# Substitutions in a nanobody against the ATP synthase epsilon chain

The target is the ATP synthase epsilon chain from Chloroflexota: MPDKTTKLEIRTPDEIILNEDVTSIRVQVADGWWGILPHHAPFIAALPVGLLIYRKNGKQHYVALAGGTLEVQREKVLILTAAARRADELAALKKALEERRREEEKAAFHARIEYERARAALMRALMEEAKKR

The starting binder is a nanobody (VHH): QVQLVESGGGMVQPGGSLRLSCAASGFTFSKYAMSWVRRAPGKGPEWVSTIRSDGSTTYYADSVKGRFTISRDNAKNTLYLQMNSLKPEDTALYYCARGGGYFYDDDPDAYWGQGTQVTVSS

Predicted complex (target, then binder):
């Protein structure tokens, strides 16, 4: 008998990367791996740069995601991402994902430095304003 | 290494209550969603409940909604499952698992403990 399915749709701003009926989904989200079966309870999650794995017709498929959002509803799963890459072999994606993750960590580090600089400037301005009183 | 150790199982009569605990070590507990999964005799794993890493959001299988409550104490690296109004069909080996939702044995980041037995019978 055929397994139950749910619709998996993966979109970028420019196109639909994937729109298929699948039997299961495993996806990296911010707080670890999540497994989604058809008719899963609804939830929404932020996606890091990471991997999605889905099964269709007894076969396992892979998608690398450049971050985004995951929305799970009873009948469908929607992913909005800046970019996605499909592959039939996990090895092809692992190197690309690790490189992308390192780039994101560098960007986050630089953003944190800029945030700390901005915070320090704001605190100085607030102290200067207090002196005028 | 990741370690998850479940406790708190036992035998209870229908309508009774139990509280399961899971002690976690070997990873930063507060960064991961955590789940309870159960395996009834002769059946595959059944997802029971998931809690997000900061405890802000909880999810339940329809079969346990309103009866079970998942919680966590990130300061103590401990996950809990309060089980009320227990039924014979809740009889199972209960596992603490790292991650959310449904699990497969071949999941590259799946970790679970040895389980704690819950038996509900008159």

The site centres on the target's Val29 to Leu37, where a loop carrying Asp31 leads into a strand running from Trp33 to Ile36. Around this stretch lie Ser24, Arg26, Arg55 and the segment from His40 to Ala45. Numbering is sequential along each chain, so nanobody positions do not follow an antibody scheme.

Every structure and outcome here comes from computation, with no assay behind it. Each trial makes one substitution in the running best, which at first is the starting binder.

## CDR2 and the target's Asp31

Trial 1 changes the binder's arginine 52, in CDR2, to methionine, and the predicted interaction with the target suffers badly. Arg52 forms a salt bridge with the target's Asp31 and rests against Trp34, whereas the variant has no reliable placement on the target. Methionine keeps a long side chain but drops the charge. The lost charge may matter in this particular design, or methionine may simply fit poorly, and without a dependable structure the two cannot be separated. Arg52 stays.

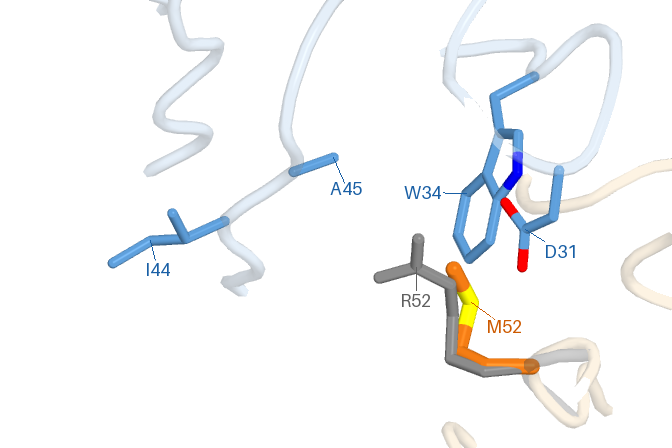
Arginine 52 (gray) to methionine (orange), with the variant laid onto the earlier design's pose and the target's Asp31, Trp34, Ile44 and Ala45 in blue. In every panel, a dashed line is a polar contact in that particular model; the discussion ignores those that don't recur across predictions.

## CDR3 along the target strand

Trial 2 changes glycine 101, in CDR3, to aspartate, and the complex is predicted to form far less readily. Gly101 only grazes the target's Trp34, Gly35 and His40, and with aspartate no trustworthy arrangement of the two proteins emerges. A glycine with little contact is not necessarily a free position. It may sit where a side chain has no room, or adopt a backbone shape that other residues resist. The substitution is dropped.

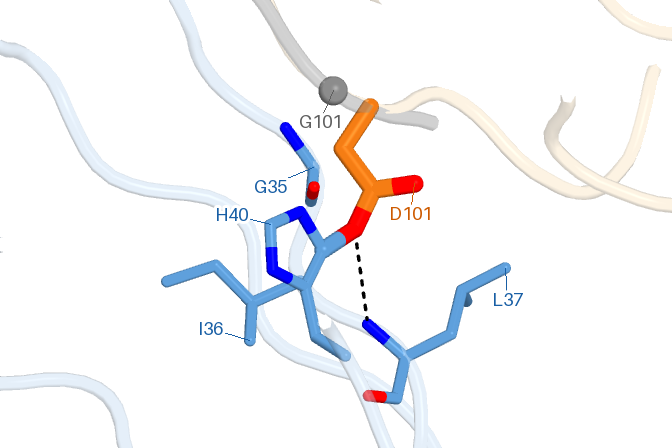
Glycine 101 to aspartate, beside the target's Gly35, Ile36, Leu37 and His40.

For trial 3, glycine 100 to valine in CDR3, the call is that predicted binding is sharply down. The backbone of Gly100 hydrogen bonds to the backbone of the target's Trp33 and Gly35, and the valine variant cannot be placed with any certainty. Valine could make such bonds in principle, so the likely trouble is that its branched side chain keeps the two backbones apart. Gly100 is retained.

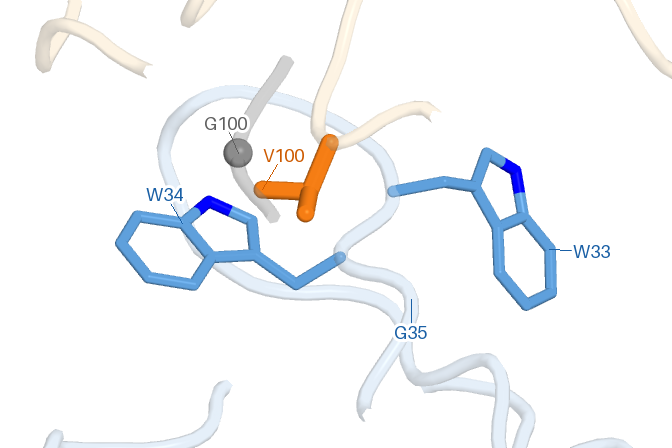
Glycine 100 to valine, with the target's Trp33, Trp34 and Gly35.

Trial 4 changes tyrosine 102, also in CDR3, to isoleucine, and the modelled interaction benefits. Tyr102 pairs its backbone with the target's Gly35 and lies against Leu37. Isoleucine keeps those contacts and extends the backbone hydrogen bonding to Ile36. Side chains branched at the beta carbon favor an extended backbone, which plausibly helps CDR3 line up along the target strand.

Elsewhere, the binder's Phe103 gains contact with the target's Arg26 and Trp33, and its Arg52 settles against Asp31, although its Tyr104 loses a hydrogen bond to Ser24. Ile102 is carried forward in the running best.

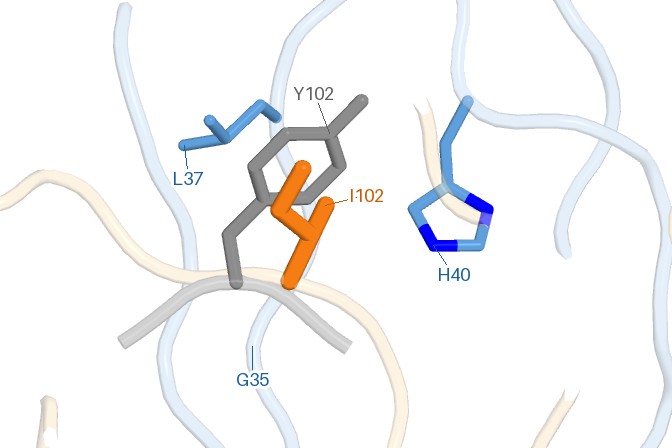
Tyrosine 102 to isoleucine, with the target's Gly35, Leu37 and His40.

## CDR3 near the target's Arg26 and Arg55

In trial 5, with aspartate 109 of CDR3 changed to tryptophan, the complex is expected to form less readily. In the running best, Asp109 makes a salt bridge with the target's Arg26 and touches Trp33. Tryptophan spreads across the target's Arg26, Trp33 and Ile53, but it cannot form the salt bridge, and the binder's Pro108 loses its contact with Arg26. The added surface apparently does not repay the loss of a matched charge and the disturbance next door. Asp109 stays.

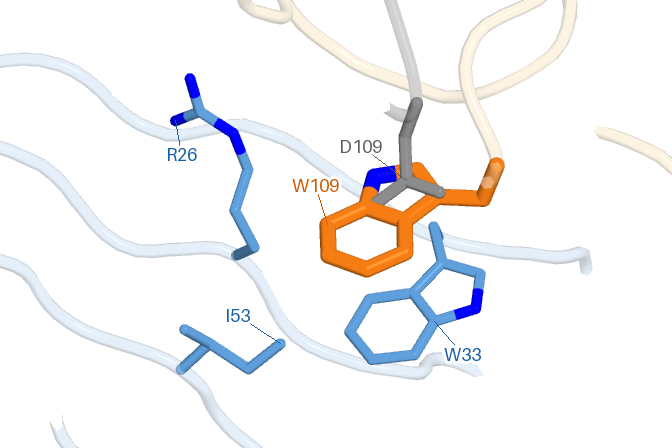
Aspartate 109 to tryptophan, with the target's Arg26, Trp33 and Ile53.

Trial 6 changes tyrosine 104, in CDR3, to arginine, and predicted binding is up. Tyr104 hydrogen bonds to the backbone of the target's Thr23 and sits against Ser24 and Leu37. Arginine keeps only the Ser24 contact and reaches the target's Arg55, bringing like charges close together. Meanwhile the binder's Ser53 gains a hydrogen bond to Asp31, its Ala33 stops packing against Asp31 and Trp34, and its Arg52 leaves Trp34.

These contacts do not explain the gain well, since neighbouring positive charges would normally carry a cost. Arg104 joins Ile102 in the running best.

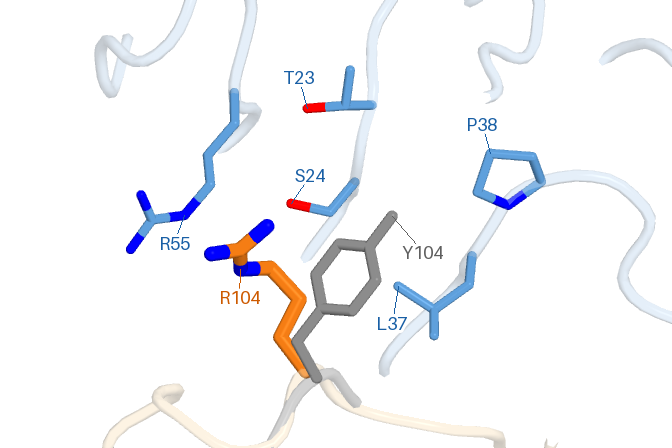
Tyrosine 104 to arginine, with the target's Thr23, Ser24, Leu37, Pro38 and Arg55.

## CDR1 beside the Asp31 loop

Trial 7 changes tyrosine 32, in CDR1, to histidine, and the computed interaction is essentially unaffected. Tyr32 only brushes the target's Asp31 and Gly32, and histidine makes similarly faint contact with Asp31. The binder's Tyr59 picks up a contact with the target's Ala45, to no evident benefit. Position 32 seems peripheral, and the running best keeps its tyrosine.

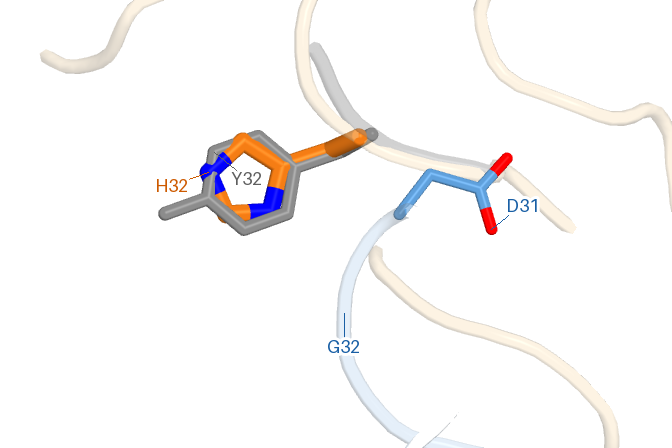
Tyrosine 32 to histidine, near the target's Asp31 and Gly32.

In trial 8, alanine 33 to glycine in CDR1, the complex is predicted to form about as readily as before. Ala33 hydrogen bonds to the target's Asp31 backbone to backbone, and glycine does the same. That bond needs no side chain, so the alanine methyl group appears to add little in this design. The substitution is not carried forward.

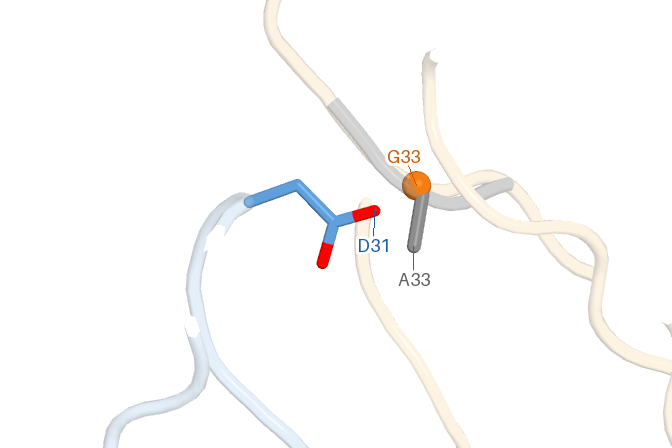
Alanine 33 to glycine, beside the target's Asp31.

## CDR3 around the target's Gly35

Trial 9 changes isoleucine 102 to phenylalanine, and the call is a large drop in predicted binding. Phenylalanine keeps the backbone bond to the target's Gly35 and the contact with Leu37, but loses the backbone bond to Ile36. A new salt bridge between the binder's Asp106 and the target's Arg55 does not rescue it. Both side chains are hydrophobic, which suggests that shape and backbone preference are what matter here. Ile102 stays.

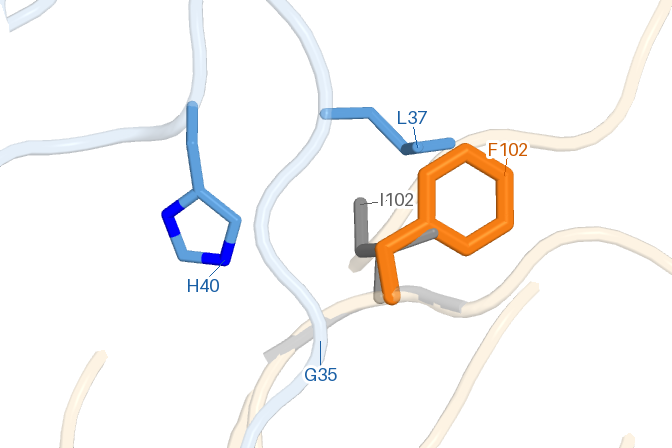
Isoleucine 102 to phenylalanine, with the target's Gly35, Leu37 and His40.

Trial 10 changes isoleucine 102 back to tyrosine, now alongside Arg104, and the predicted interaction suffers. Tyrosine bonds to the backbone of the target's Gly35 and leans on Leu37 and His40, and the binder's Asp106 again pairs with Arg55. The bond to Ile36 is missing with either aromatic residue, which supports the idea that isoleucine helps through strand pairing. The His40 contact might be why tyrosine costs less than phenylalanine. The running best is unchanged.

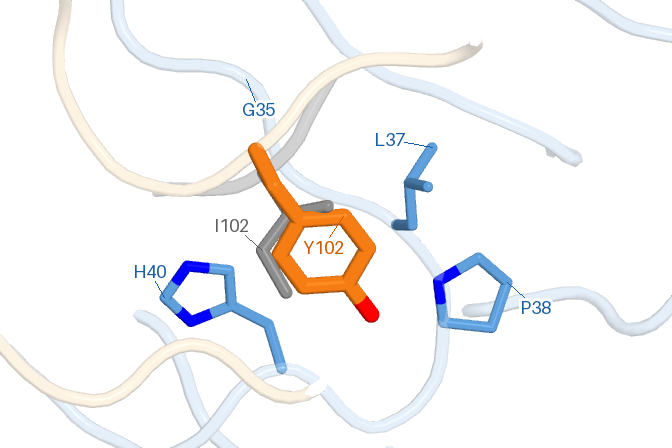
Isoleucine 102 to tyrosine, with the target's Gly35, Leu37, Pro38 and His40.

In trial 11, glycine 101 to serine, the modelled complex forms much less readily. Where glycine only skims the target, serine makes a backbone hydrogen bond with Trp33, but the nanobody shifts position. Its Ala33 and Arg52 gain contact with the target's Trp34, and its Pro108 with Ile53. In exchange, its framework Trp47 leaves the target's Phe43, and the target's Asp31 loses packing from Arg52 and a hydrogen bond from Ser53.

Since small, neutral serine fares badly just as aspartate does, this position probably depends on glycine's size or backbone freedom. Gly101 is kept.

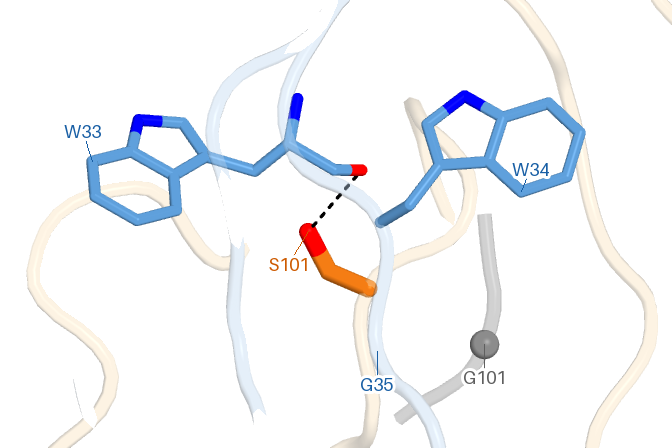
Glycine 101 to serine, with the old binder laid onto the new pose and the target's Trp33, Trp34 and Gly35 drawn.

## The target's Trp33 and Trp34

For trial 12, threonine 50 to tryptophan in CDR2, computed binding is far down. Thr50 rests against the target's Trp34, and the variant finds no dependable binding position. Aromatic rings can stack well, but only with space to do so. A compact threonine already reaches Trp34, so a bulky indole probably crowds it. Thr50 stays.

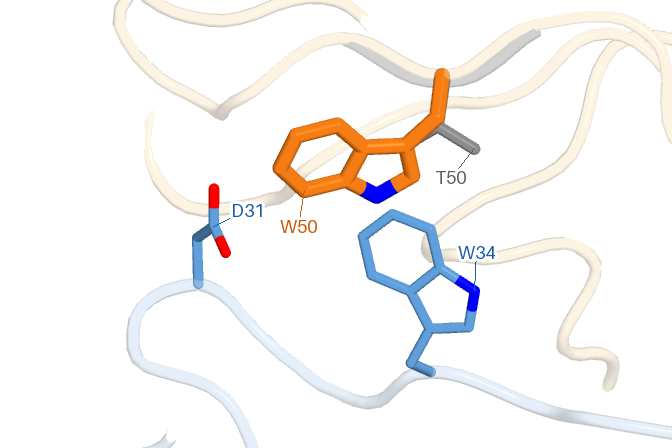
Threonine 50 to tryptophan, with the variant laid onto the earlier design's pose beside the target's Asp31 and Trp34.

Trial 13 changes phenylalanine 103, in CDR3, to proline, and the predicted interaction suffers severely. Phe103 lies across the target's Arg26, Trp33, Trp34 and Gly35, while proline holds no consistent contact. The binder's neighbouring residues are affected too: Ile102 loses its backbone bond to Ile36, and Pro108 comes off Arg26. Proline both removes the aromatic ring and constrains the backbone, and either could be responsible. Phe103 is retained.

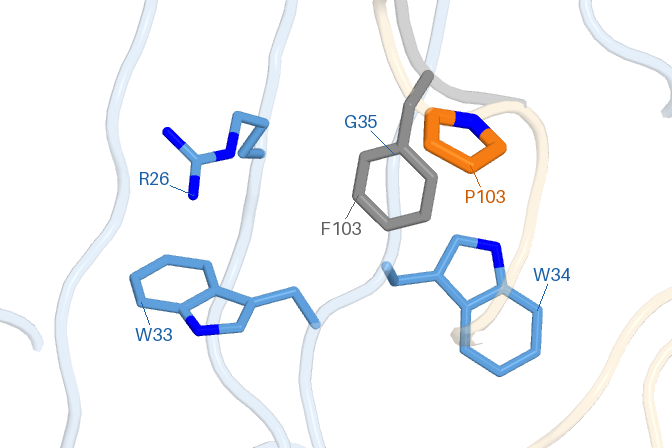
Phenylalanine 103 to proline, with the target's Arg26, Trp33, Trp34 and Gly35.

In trial 14, with alanine 33 of CDR1 changed to methionine, the complex is predicted to form more readily. Alanine offers only its backbone bond to the target's Asp31. Methionine keeps that bond and nestles against the target's Val29, Asp31, Trp33 and Trp34, while the binder's Ile102 gains contact with His40. A long, flexible, nonpolar side chain seems to reach a largely hydrophobic patch that alanine and glycine leave uncovered. Met33 enters the running best.

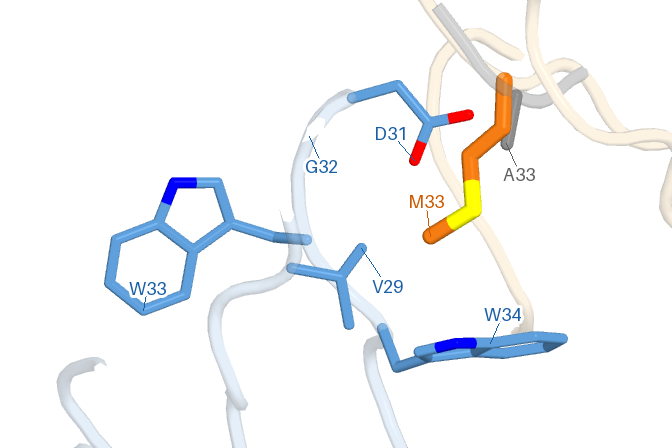
Alanine 33 to methionine, with the target's Val29, Asp31, Gly32, Trp33 and Trp34.

## CDR2 and CDR1 around the target's Asp31

Trial 15 changes arginine 52, in CDR2, to proline, and predicted binding is about flat. Arg52 lies against the target's Asp31 and forms a salt bridge with it, whereas proline hardly reaches it. The binder's Trp47 gains contact with the target's Trp34, and its Met33 loses contact with Trp33.

The salt bridge therefore looks dispensable here, despite the large loss with methionine in trial 1. Proline may suit the local backbone better, or the substitutions adopted since then may make the interface more tolerant. The contacts do not settle which, and the running best keeps Arg52.

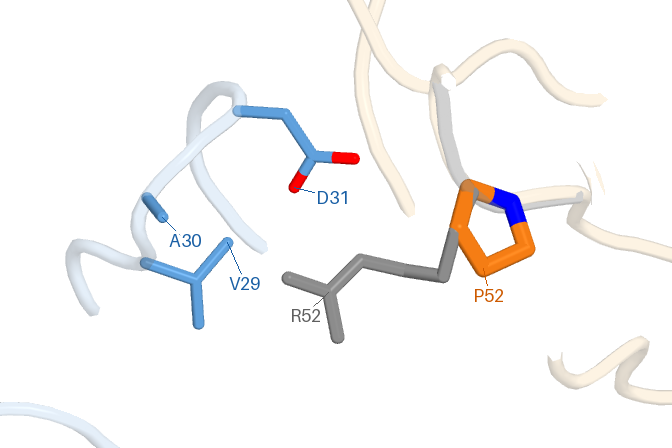
Arginine 52 to proline, near the target's Val29, Ala30 and Asp31.

Trial 16 changes tyrosine 32, in CDR1, to asparagine, and the modelled interaction is largely unaffected. Both residues make only glancing contact with the target's Asp31. Together with the histidine result, this suggests that the interface needs no aromatic ring here. Tyr32 remains.

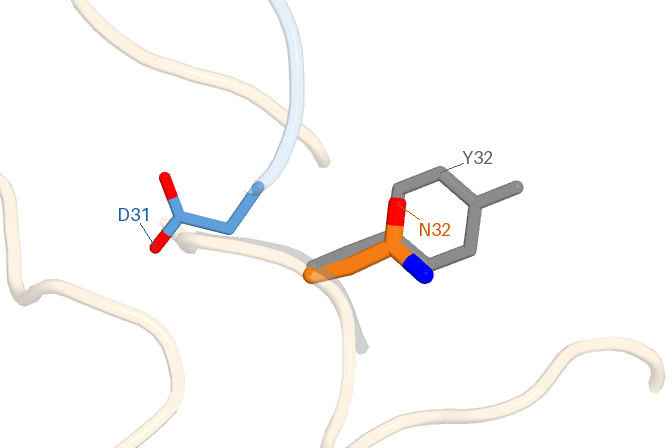
Tyrosine 32 to asparagine, near the target's Asp31.

## The interface as a whole

The overall best design carries alanine 33 to methionine, tyrosine 102 to isoleucine and tyrosine 104 to arginine. It is predicted to bind far better than the starting nanobody, and its interface is modelled with confidence.

Its sequence is: QVQLVESGGGMVQPGGSLRLSCAASGFTFSKYMMSWVRRAPGKGPEWVSTIRSDGSTTYYADSVKGRFTISRDNAKNTLYLQMNSLKPEDTALYYCARGGGIFRDDDPDAYWGQGTQVTVSS

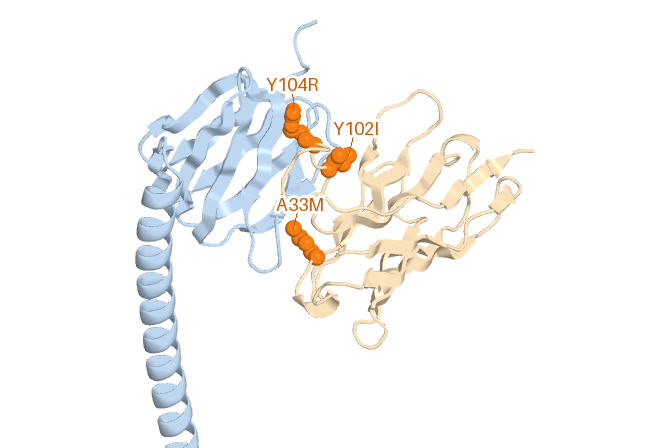
The whole final complex, with the target in pale blue, the binder in pale orange and the side chains that differ from the start as orange spheres.

The predictions favor a binder whose CDR3 pairs backbone to backbone with the target strand from Trp33 to Ile36. That means glycine at 100 and 101, isoleucine in preference to an aromatic residue at 102, and phenylalanine at 103 to cover the strand and the target's Arg26. Acidic residues suit the area around Arg26: the binder's Asp107 forms a salt bridge with it in the final design, and aspartate does better than tryptophan at 109. Arginine is favored over tyrosine at 104, for reasons that remain unclear.

Outside CDR3, the predictions favor a long nonpolar side chain such as methionine at binder position 33, reaching the target's Val29, Trp33 and Trp34, and a compact one such as threonine at 50. The binder's Trp47, Ser53 and Tyr59 also contact the target but are untested. Position 32 tolerates both replacements tried, while 52 calls for caution, accepting proline in one design and rejecting methionine in another.

The changes to avoid are side chains at 100 or 101, aromatic rings at 102, proline at 103, and tryptophan's bulk at 50 or 109.